# Substitutions in a minibinder against a JetD domain protein

The target was the Wadjet protein JetD C-terminal domain-containing protein from Clostridium perfringens, and the sequence used may represent a single domain of it.

Target sequence: MYLGDIDYEGIVIYESFYKYFSNKYNVKPFVNGYIKMIDKVEVLDFELPLTKDGQNRNIQDIFFANFNLAYKSRIHNILEDNLYIPQEILNIKDL

Starting minibinder, 93 residues: SNKPELIMVIVLTDDENVAREIVRSAIRYSRREGVPVLVVIPLEVRNVERIARVVEEALREEGYEVSVSVDPKGEKYTVTAGGLMFIIMKRPN

Co-folded model of the target and the binder:
Amino acid sequence: MYLGDIDYEGIVIYESFYKYFSNKYNVKPFVNGYIKMIDKVEVLDFELPLTKDGQNRNIQDIFFANFNLAYKSRIHNILEDNLYIPQEILNIKDL
Amino acid sequence: SNKPELIMVIVLTDDENVAREIVRSAIRYSRREGVPVLVVIPLEVRNVERIARVVEEALREEGYEVSVSVDPKGEKYTVTAGGLMFIIMKRPN
């Protein structure tokens, strides 16, 4: 299963679709999938890759509003260090 | 507000085998959580119909009655079955 990377482009894509569907639905992301990805970084001591060139970095607070302060801070710190969490850290059984 | 609540999952794939696994995973997830699920698969236009037919076929193989709606330009397929909705569409700008 491909949840997508936790990177600037992935967040922008989520927020774009949230805006597209929010008029008809009370939309929530699959928070537990993202939490599993974030937790696996520490559990696996995973060396995070550099953010790919040319990404749209225009993120809003829509994605982050779904997380508590600890997870928000962890994602923010990763992005600010020019790193990202690749989807490959998660397998289909984790979803 | 009176809007229905649903969990949105965005899946970046144009692989037919992955699309079939997404259908099976969405069924399991919806049954386990008891929550309506929207799966969005944003694609290049050339792939939209192909992946939508795979999703439709996979849902029918699982025993669902499937409803398919297509926008006038053929750029968005909405595939609905029970509490599941799959939107296979051209990526927005």
């Amino acid at each position: 299963m491909y949840l997508g990377d936790i990177d600037y482009e992935g967040i922008v894509i989520y927020e774009s679709f949230y805006k597209y569907f929010s008029n008809k639905y009370n939309v929530k992301p699959f928070v537990n999938g993202y939490i599993k990805m974030i937790d696996k970084v520490e559990v696996l001591d995973f060396e995070l890759p550099l953010t790919k060139d040319g990404q749209n970095r225009n993120i809003q607070d829509i994605f982050f509003a779904n997380f508590n302060l600890a997870y928000k801070s962890r994602i923010h710190n990763i992005l600010e260090d020019n790193l990202y969490i690749p989807q490959e850290i998660l397998n289909i059984k984790d979803l | 507000s009176n809007k229905p609540e649903l969990i949105m999952v965005i899946v970046l794939t144009d692989d037919e085998n992955v699309a079939r696994e997404i259908v099976r995973s969405a069924i399991r997830y919806s049954r386990r959580e008891g929550v309506p699920v929207l799966v969005v698969i944003p694609l290049e236009v050339r792939n939209v119909e192909r992946i939508a037919r795979v999703v439709e076929e996979a849902l029918r193989e699982e025993g669902y009655e499937v409803s398919v709606s297509v926008d006038p330009k053929g750029e968005k397929y909405t595939v609905t079955a029970g509490g599941l909705m799959f939107i296979i569409m051209k990526r927005p700008n």

The site on the target combined a strand, Asn26 to Lys28, with a largely aromatic helical face bearing Ile13, Tyr14, Phe17, Tyr18 and Phe21. Target loops contributed Tyr2, Tyr25 and Phe30. The starting binder paired its first strand with the target strand through backbone hydrogen bonds and laid the side chains of its sheet against the helical face.

All structures and binding outcomes described here were computed rather than measured. Each trial was made on the best design so far, called the working design, and compared with it. Substitutions always refer to the binder.

Trial 1. The predicted verdict on Ile10Pro/Leu12Gly was greatly reduced binding. Binder Ile10, in the first strand, had packed against target Ile13, Tyr14 and Phe17, whereas Leu12, in the following loop, had no steady contact. The variant could not be placed reliably on the target. Proline lacks a backbone NH and glycine adds flexibility, so either may have disturbed the end of the strand. Neither was kept.

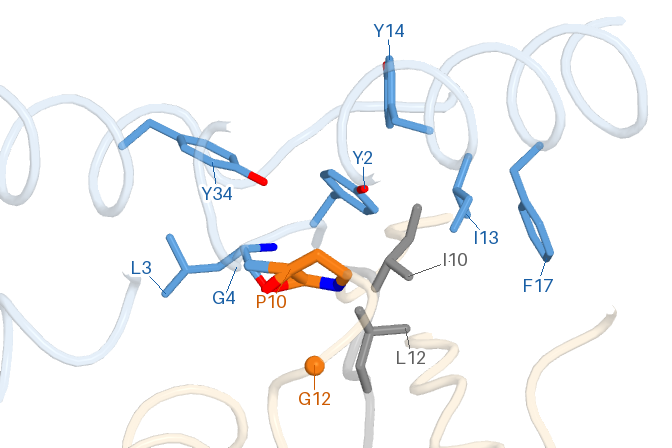
Ile10Pro/Leu12Gly is shown near target Ile13, Tyr14 and Phe17, with old side chains in gray, new ones in orange and target residues in blue. Dashes in these pictures mark polar contacts in a single prediction; a bond that most other predictions lack is treated as absent in the text.

Trial 2. Here Leu38Phe was examined, and predicted binding was diminished by it. This position in the binder's second strand touched target Phe21 both before and after, so the contacts alone did not explain the decline. A rigid ring may have fitted the space less well than leucine, which was retained.

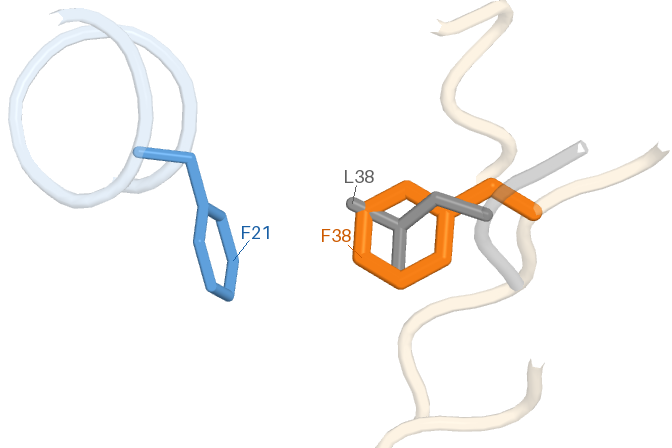
Leu38Phe is shown beside target Phe21.

Trial 3. The Glu5Asp/Val18Ile variant looked, in the model, like a worse binder than the working design. Binder residue 5, in the first strand, had grazed target Asn26 and Lys28 and now grazed only Asn26, while residue 18, in the first helix, stayed against target Tyr2. The binder shifted: its Met8 and Val9 gained contacts with target Phe30, but its Lys3 lost target Ser22 and Asn23, and its Pro4 lost target Tyr25. Neither substitution could be blamed alone, and both were dropped.

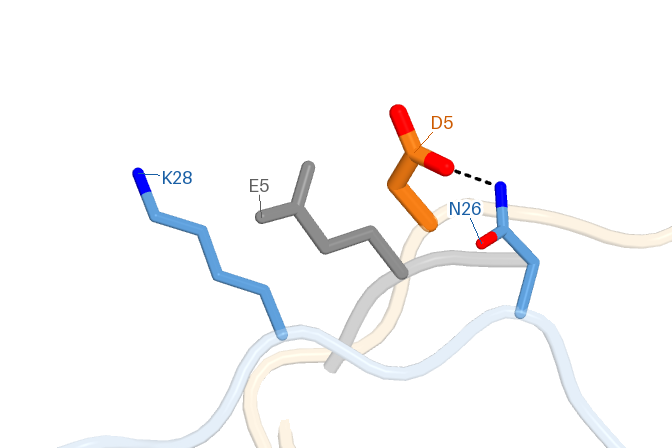
Glu5Asp is shown with target Asn26 and Lys28.

Trial 4. One change was made to the binder, Leu6Gln, and the predicted outcome for binding was a steep decline. Binder Leu6 had rested on target Tyr25 while its backbone hydrogen-bonded to target Asn26 and Lys28. No dependable bound arrangement emerged for the variant. Glutamine can make the same backbone bonds, which suggested that a nonpolar side chain was needed to support the strand pairing. Leucine stayed.

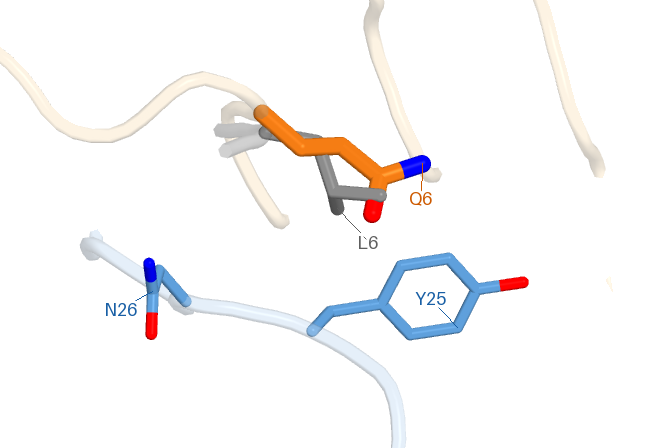
Leu6Gln is overlaid on the earlier pose, beside target Tyr25 and Asn26.

Trial 5. With Leu6Arg/Glu21Gln in place, predicted binding fell sharply. The binder's position on the target became uncertain. Its Glu21, in the first helix, had made no lasting contact, so the likelier cause was placing a charged group where leucine had met target Tyr25. That reading agreed with trial 4, although an effect of Glu21Gln could not be excluded. The pair was discarded.

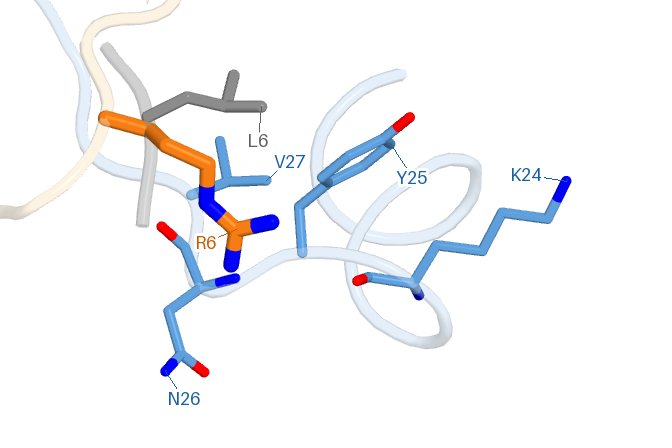
Leu6Arg is overlaid on the earlier pose, alongside target Lys24 to Val27.

Trial 6. The computed verdict on Ile10Met/Ser30Ala was reduced binding. Binder Met10 kept target Ile13 and Tyr14 but lost Phe17, and binder Met8 lost target Phe21. Position 30, in the binder's first helix, had no steady contact in either form. Isoleucine branches at its beta carbon, a shape that favors strands, and flexible methionine may have given less support. The two substitutions were not separated, and neither was adopted.

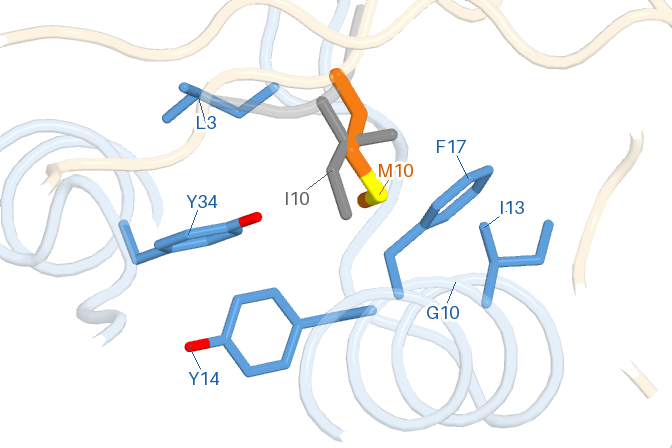
Ile10Met is shown among target Ile13, Tyr14 and Phe17.

Trial 7. Here Glu5Ser was examined, and predicted binding was essentially unaffected. Glutamate had only brushed target Asn26 and Lys28, and serine brushed Asn26. Elsewhere, binder Arg91 gained a salt bridge to target Glu9, and binder Lys3 lost target Asn23. The acidic side chain at position 5 appeared to contribute little, and the working design was left as it was.

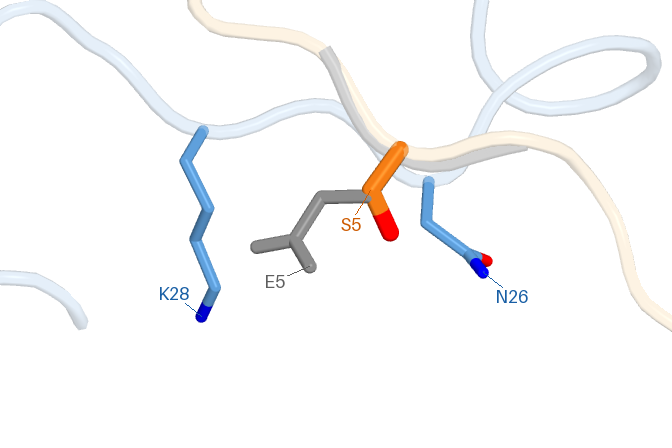
Glu5Ser is shown next to target Asn26 and Lys28.

Trial 8. The modelled Glu5Lys/Ile7Lys variant looked like a much worse binder than the working design. Binder Ile7 had packed against target Phe30, and binder Glu5 had lain near target Lys28. With two lysines in the first strand, no reliable complex was obtained. Repulsion from target Lys28 or poorer packing against Phe30 could have been responsible. Both substitutions were set aside.

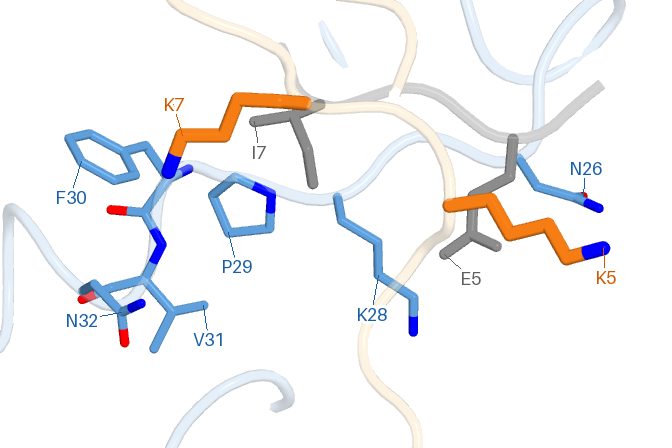
Glu5Lys/Ile7Lys is overlaid on the earlier pose, near target Asn26, Lys28 and Phe30.

Trial 9. A double change was made, Tyr29Arg/Val40Leu, and the computed outcome for binding was a large decline. Tyr29, in the binder's first helix, had met target Phe30, and Val40, in its second strand, had met target Phe17 and Phe21. The variant had no well-defined placement. Arginine may have suited the aromatic contact poorly, or leucine may have crowded the two rings on the helical face. Neither was carried forward.

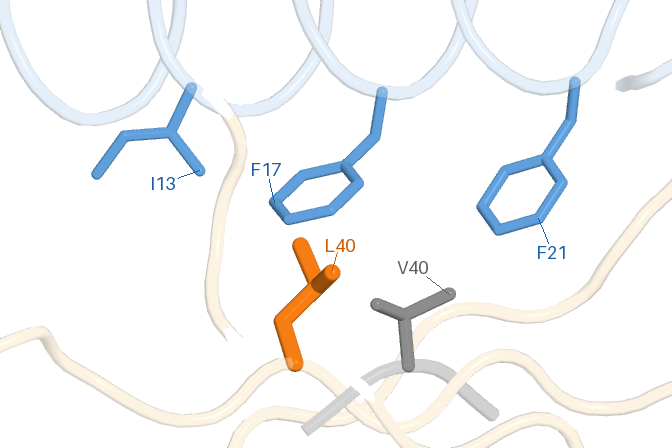
Val40Leu is overlaid on the earlier pose, facing target Ile13, Phe17 and Phe21.

Trial 10. With Val40Ala in place, predicted binding fell. Alanine still touched target Phe17 but no longer reached Phe21. Binder Ile10 and Pro42 also lost target Phe17, and binder Ile7 lost target Phe30. The smaller side chain seemed to loosen packing across the sheet, and a new salt bridge from binder Arg91 to target Glu9 did not make up the difference. Valine was retained.

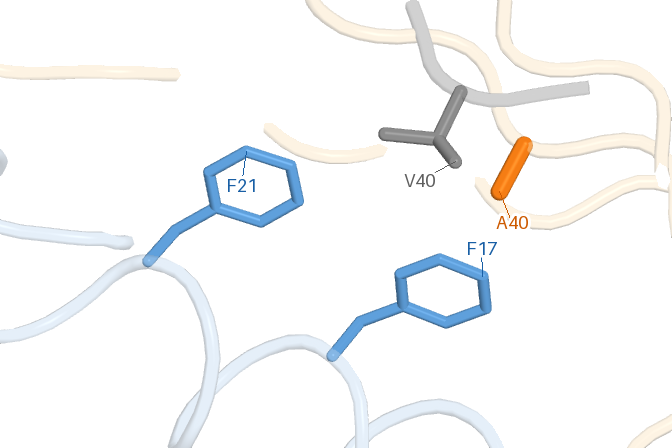
Val40Ala is shown with target Phe17 and Phe21.

Trial 11. The predicted verdict on Met85Leu was practically unchanged binding. Both side chains, projecting from the binder's fifth strand, lay against target Tyr25. That ring apparently accepted either of two similarly sized nonpolar partners. The working design kept methionine.

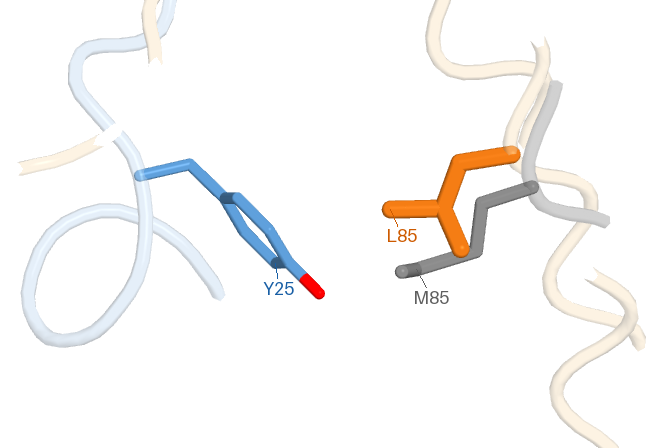
Met85Leu is shown beside target Tyr25.

Trial 12. Here Leu6Gln/Arg91Tyr was examined, and predicted binding was greatly diminished. Binder Arg91, in the terminal loop, had made only glancing contact with target Glu9 and Ile13, and the variant could not be positioned with confidence. Leu6Gln alone had done the same, so removing leucine from target Tyr25 was probably explanation enough. Arg91Tyr brought no rescue, and the pair was dropped.

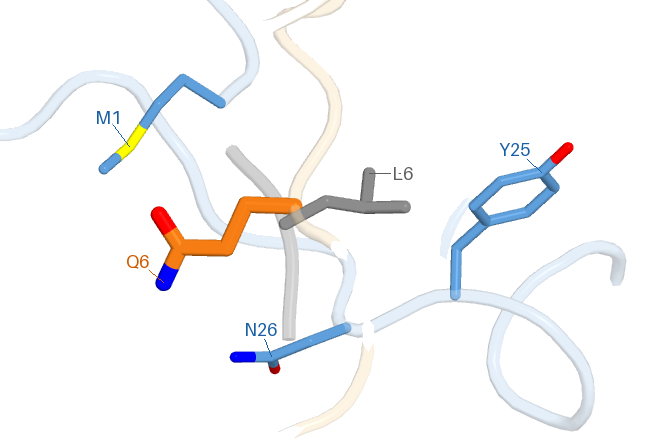
Leu6Gln is shown with target Met1, Tyr25 and Asn26.

Trial 13. The Pro4Arg variant looked, by prediction, like a better binder than the working design. This residue, just before the binder's first strand, kept its backbone hydrogen bond to target Asn26 but lost its packing against Tyr25. Binder Glu5 now packed against target Lys28, binder Leu6 reached target Phe21, and binder Ile10 gained a backbone hydrogen bond to target Gly4. Meanwhile binder Met8 and Val40 lost target Phe21, and binder Ile10 lost target Phe17, so those same losses were unlikely to explain trials 6 and 10 by themselves. Since arginine added no contact of its own, release from proline's backbone constraint may have let the strand settle differently. The variant became the working design.

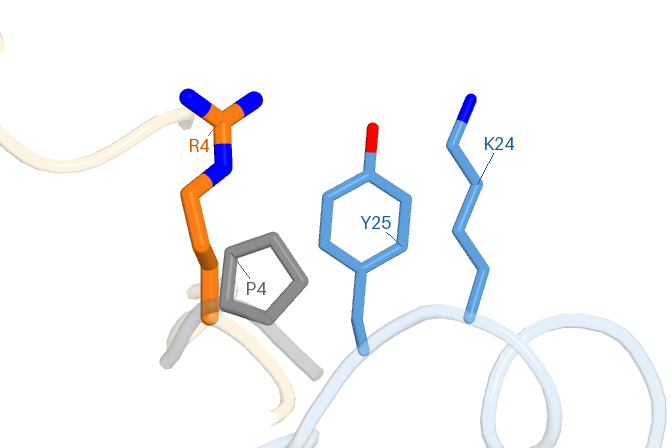
Pro4Arg is shown near target Lys24 and Tyr25.

Trial 14. The change Val9Thr was made, and the predicted outcome for binding was an improvement. Valine, in the binder's first strand, had packed against target Met1 and Leu3. Threonine hydrogen-bonded to the backbone of target Tyr2 and Leu3 and touched Phe30. Binder Ile7 gained target Lys28 and binder Leu12 gained target Glu9, although the bond to target Gly4 disappeared. Threonine keeps valine's branched shape while supplying a hydroxyl, which plausibly suited the nearby target backbone. It joined Pro4Arg in the working design.

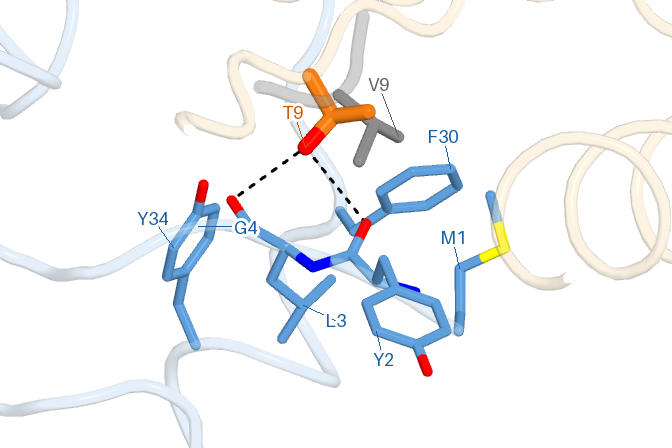
Val9Thr is shown among target Met1, Tyr2, Leu3, Phe30 and Tyr34.

Trial 15. With Ile10Asn in place, predicted binding fell steeply. Isoleucine had been seated against target Ile13 and Tyr14, and the variant found no trustworthy seat on the target. Burying an amide against this largely nonpolar patch was probably costly, and asparagine also favors strands less. The substitution was rejected.

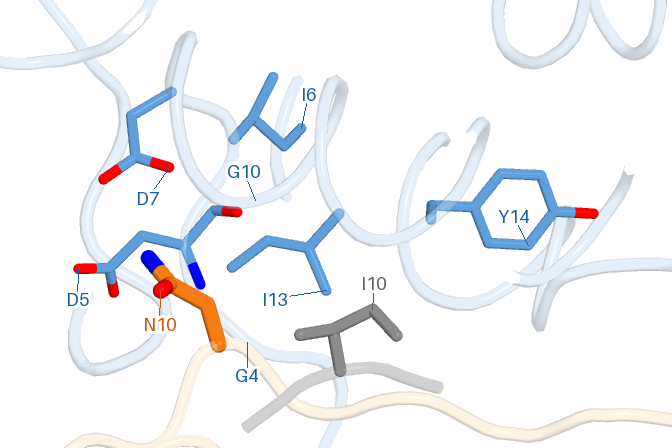
Ile10Asn is overlaid on the earlier pose, near target Gly10, Ile13 and Tyr14.

Trial 16. The computed verdict on Ile7Asn/Ile10Val was improved binding. Binder Asn7 kept target Phe30 but lost Lys28, while binder Val10 preserved the contacts with target Ile13 and Tyr14. Binder Thr9 exchanged its hydrogen bonds to the target backbone for one to target Tyr34, and both it and binder Val11 gained packing against target Leu3. Binder Glu5 no longer packed against target Lys28. Valine, smaller but still branched and nonpolar, may have allowed a closer fit, though the gain could not be assigned to either substitution alone. Both were kept.

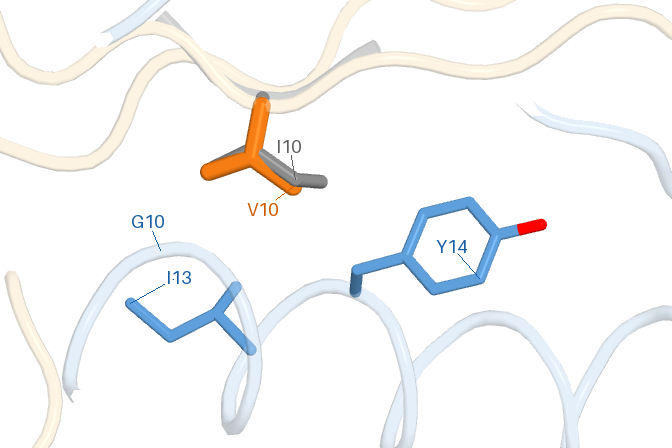
Ile10Val is shown with target Gly10, Ile13 and Tyr14.

The best design overall carried Pro4Arg/Ile7Asn/Val9Thr/Ile10Val. It was predicted to bind far better than the starting design, and its interface was modelled with confidence.

Final sequence: SNKRELNMTVVLTDDENVAREIVRSAIRYSRREGVPVLVVIPLEVRNVERIARVVEEALREEGYEVSVSVDPKGEKYTVTAGGLMFIIMKRPN

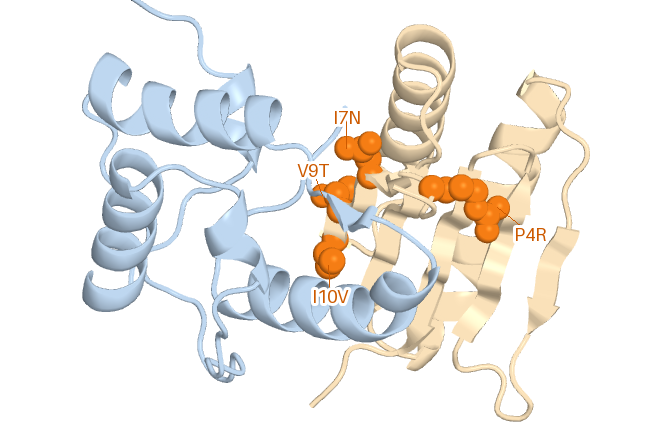
The whole final complex is shown with the target in pale blue, the binder in pale orange and the side chains of Pro4Arg/Ile7Asn/Val9Thr/Ile10Val as orange spheres.

The predictions favored a binder that paired with target Asn26 and Lys28 through the backbones of its residues 4, 6 and 8, and covered the neighboring aromatic surface with nonpolar side chains. Binder Leu6 met target Phe21 and Tyr25, and binder Met8, which was never varied, met target Tyr14, Phe17, Tyr18 and Val27. Binder position 10 did best with valine or isoleucine against target Ile13 and Tyr14. Size appeared to matter in the binder's second strand, where leucine was preferred to phenylalanine at 38 and valine to alanine at 40.

Polar residues were favored at particular binder positions: arginine over proline at 4, and threonine at 9, within hydrogen-bonding reach of the target's N-terminal backbone or Tyr34. Asparagine at binder position 7 was accommodated alongside Val10, while serine at 5 and leucine at 85 made little difference. The predictions argued most clearly against polar replacements at binder positions 6 and 10. On the weaker evidence of paired substitutions, they also discouraged proline or methionine at 10, lysines at both 5 and 7, and arginine at 29 together with leucine at 40.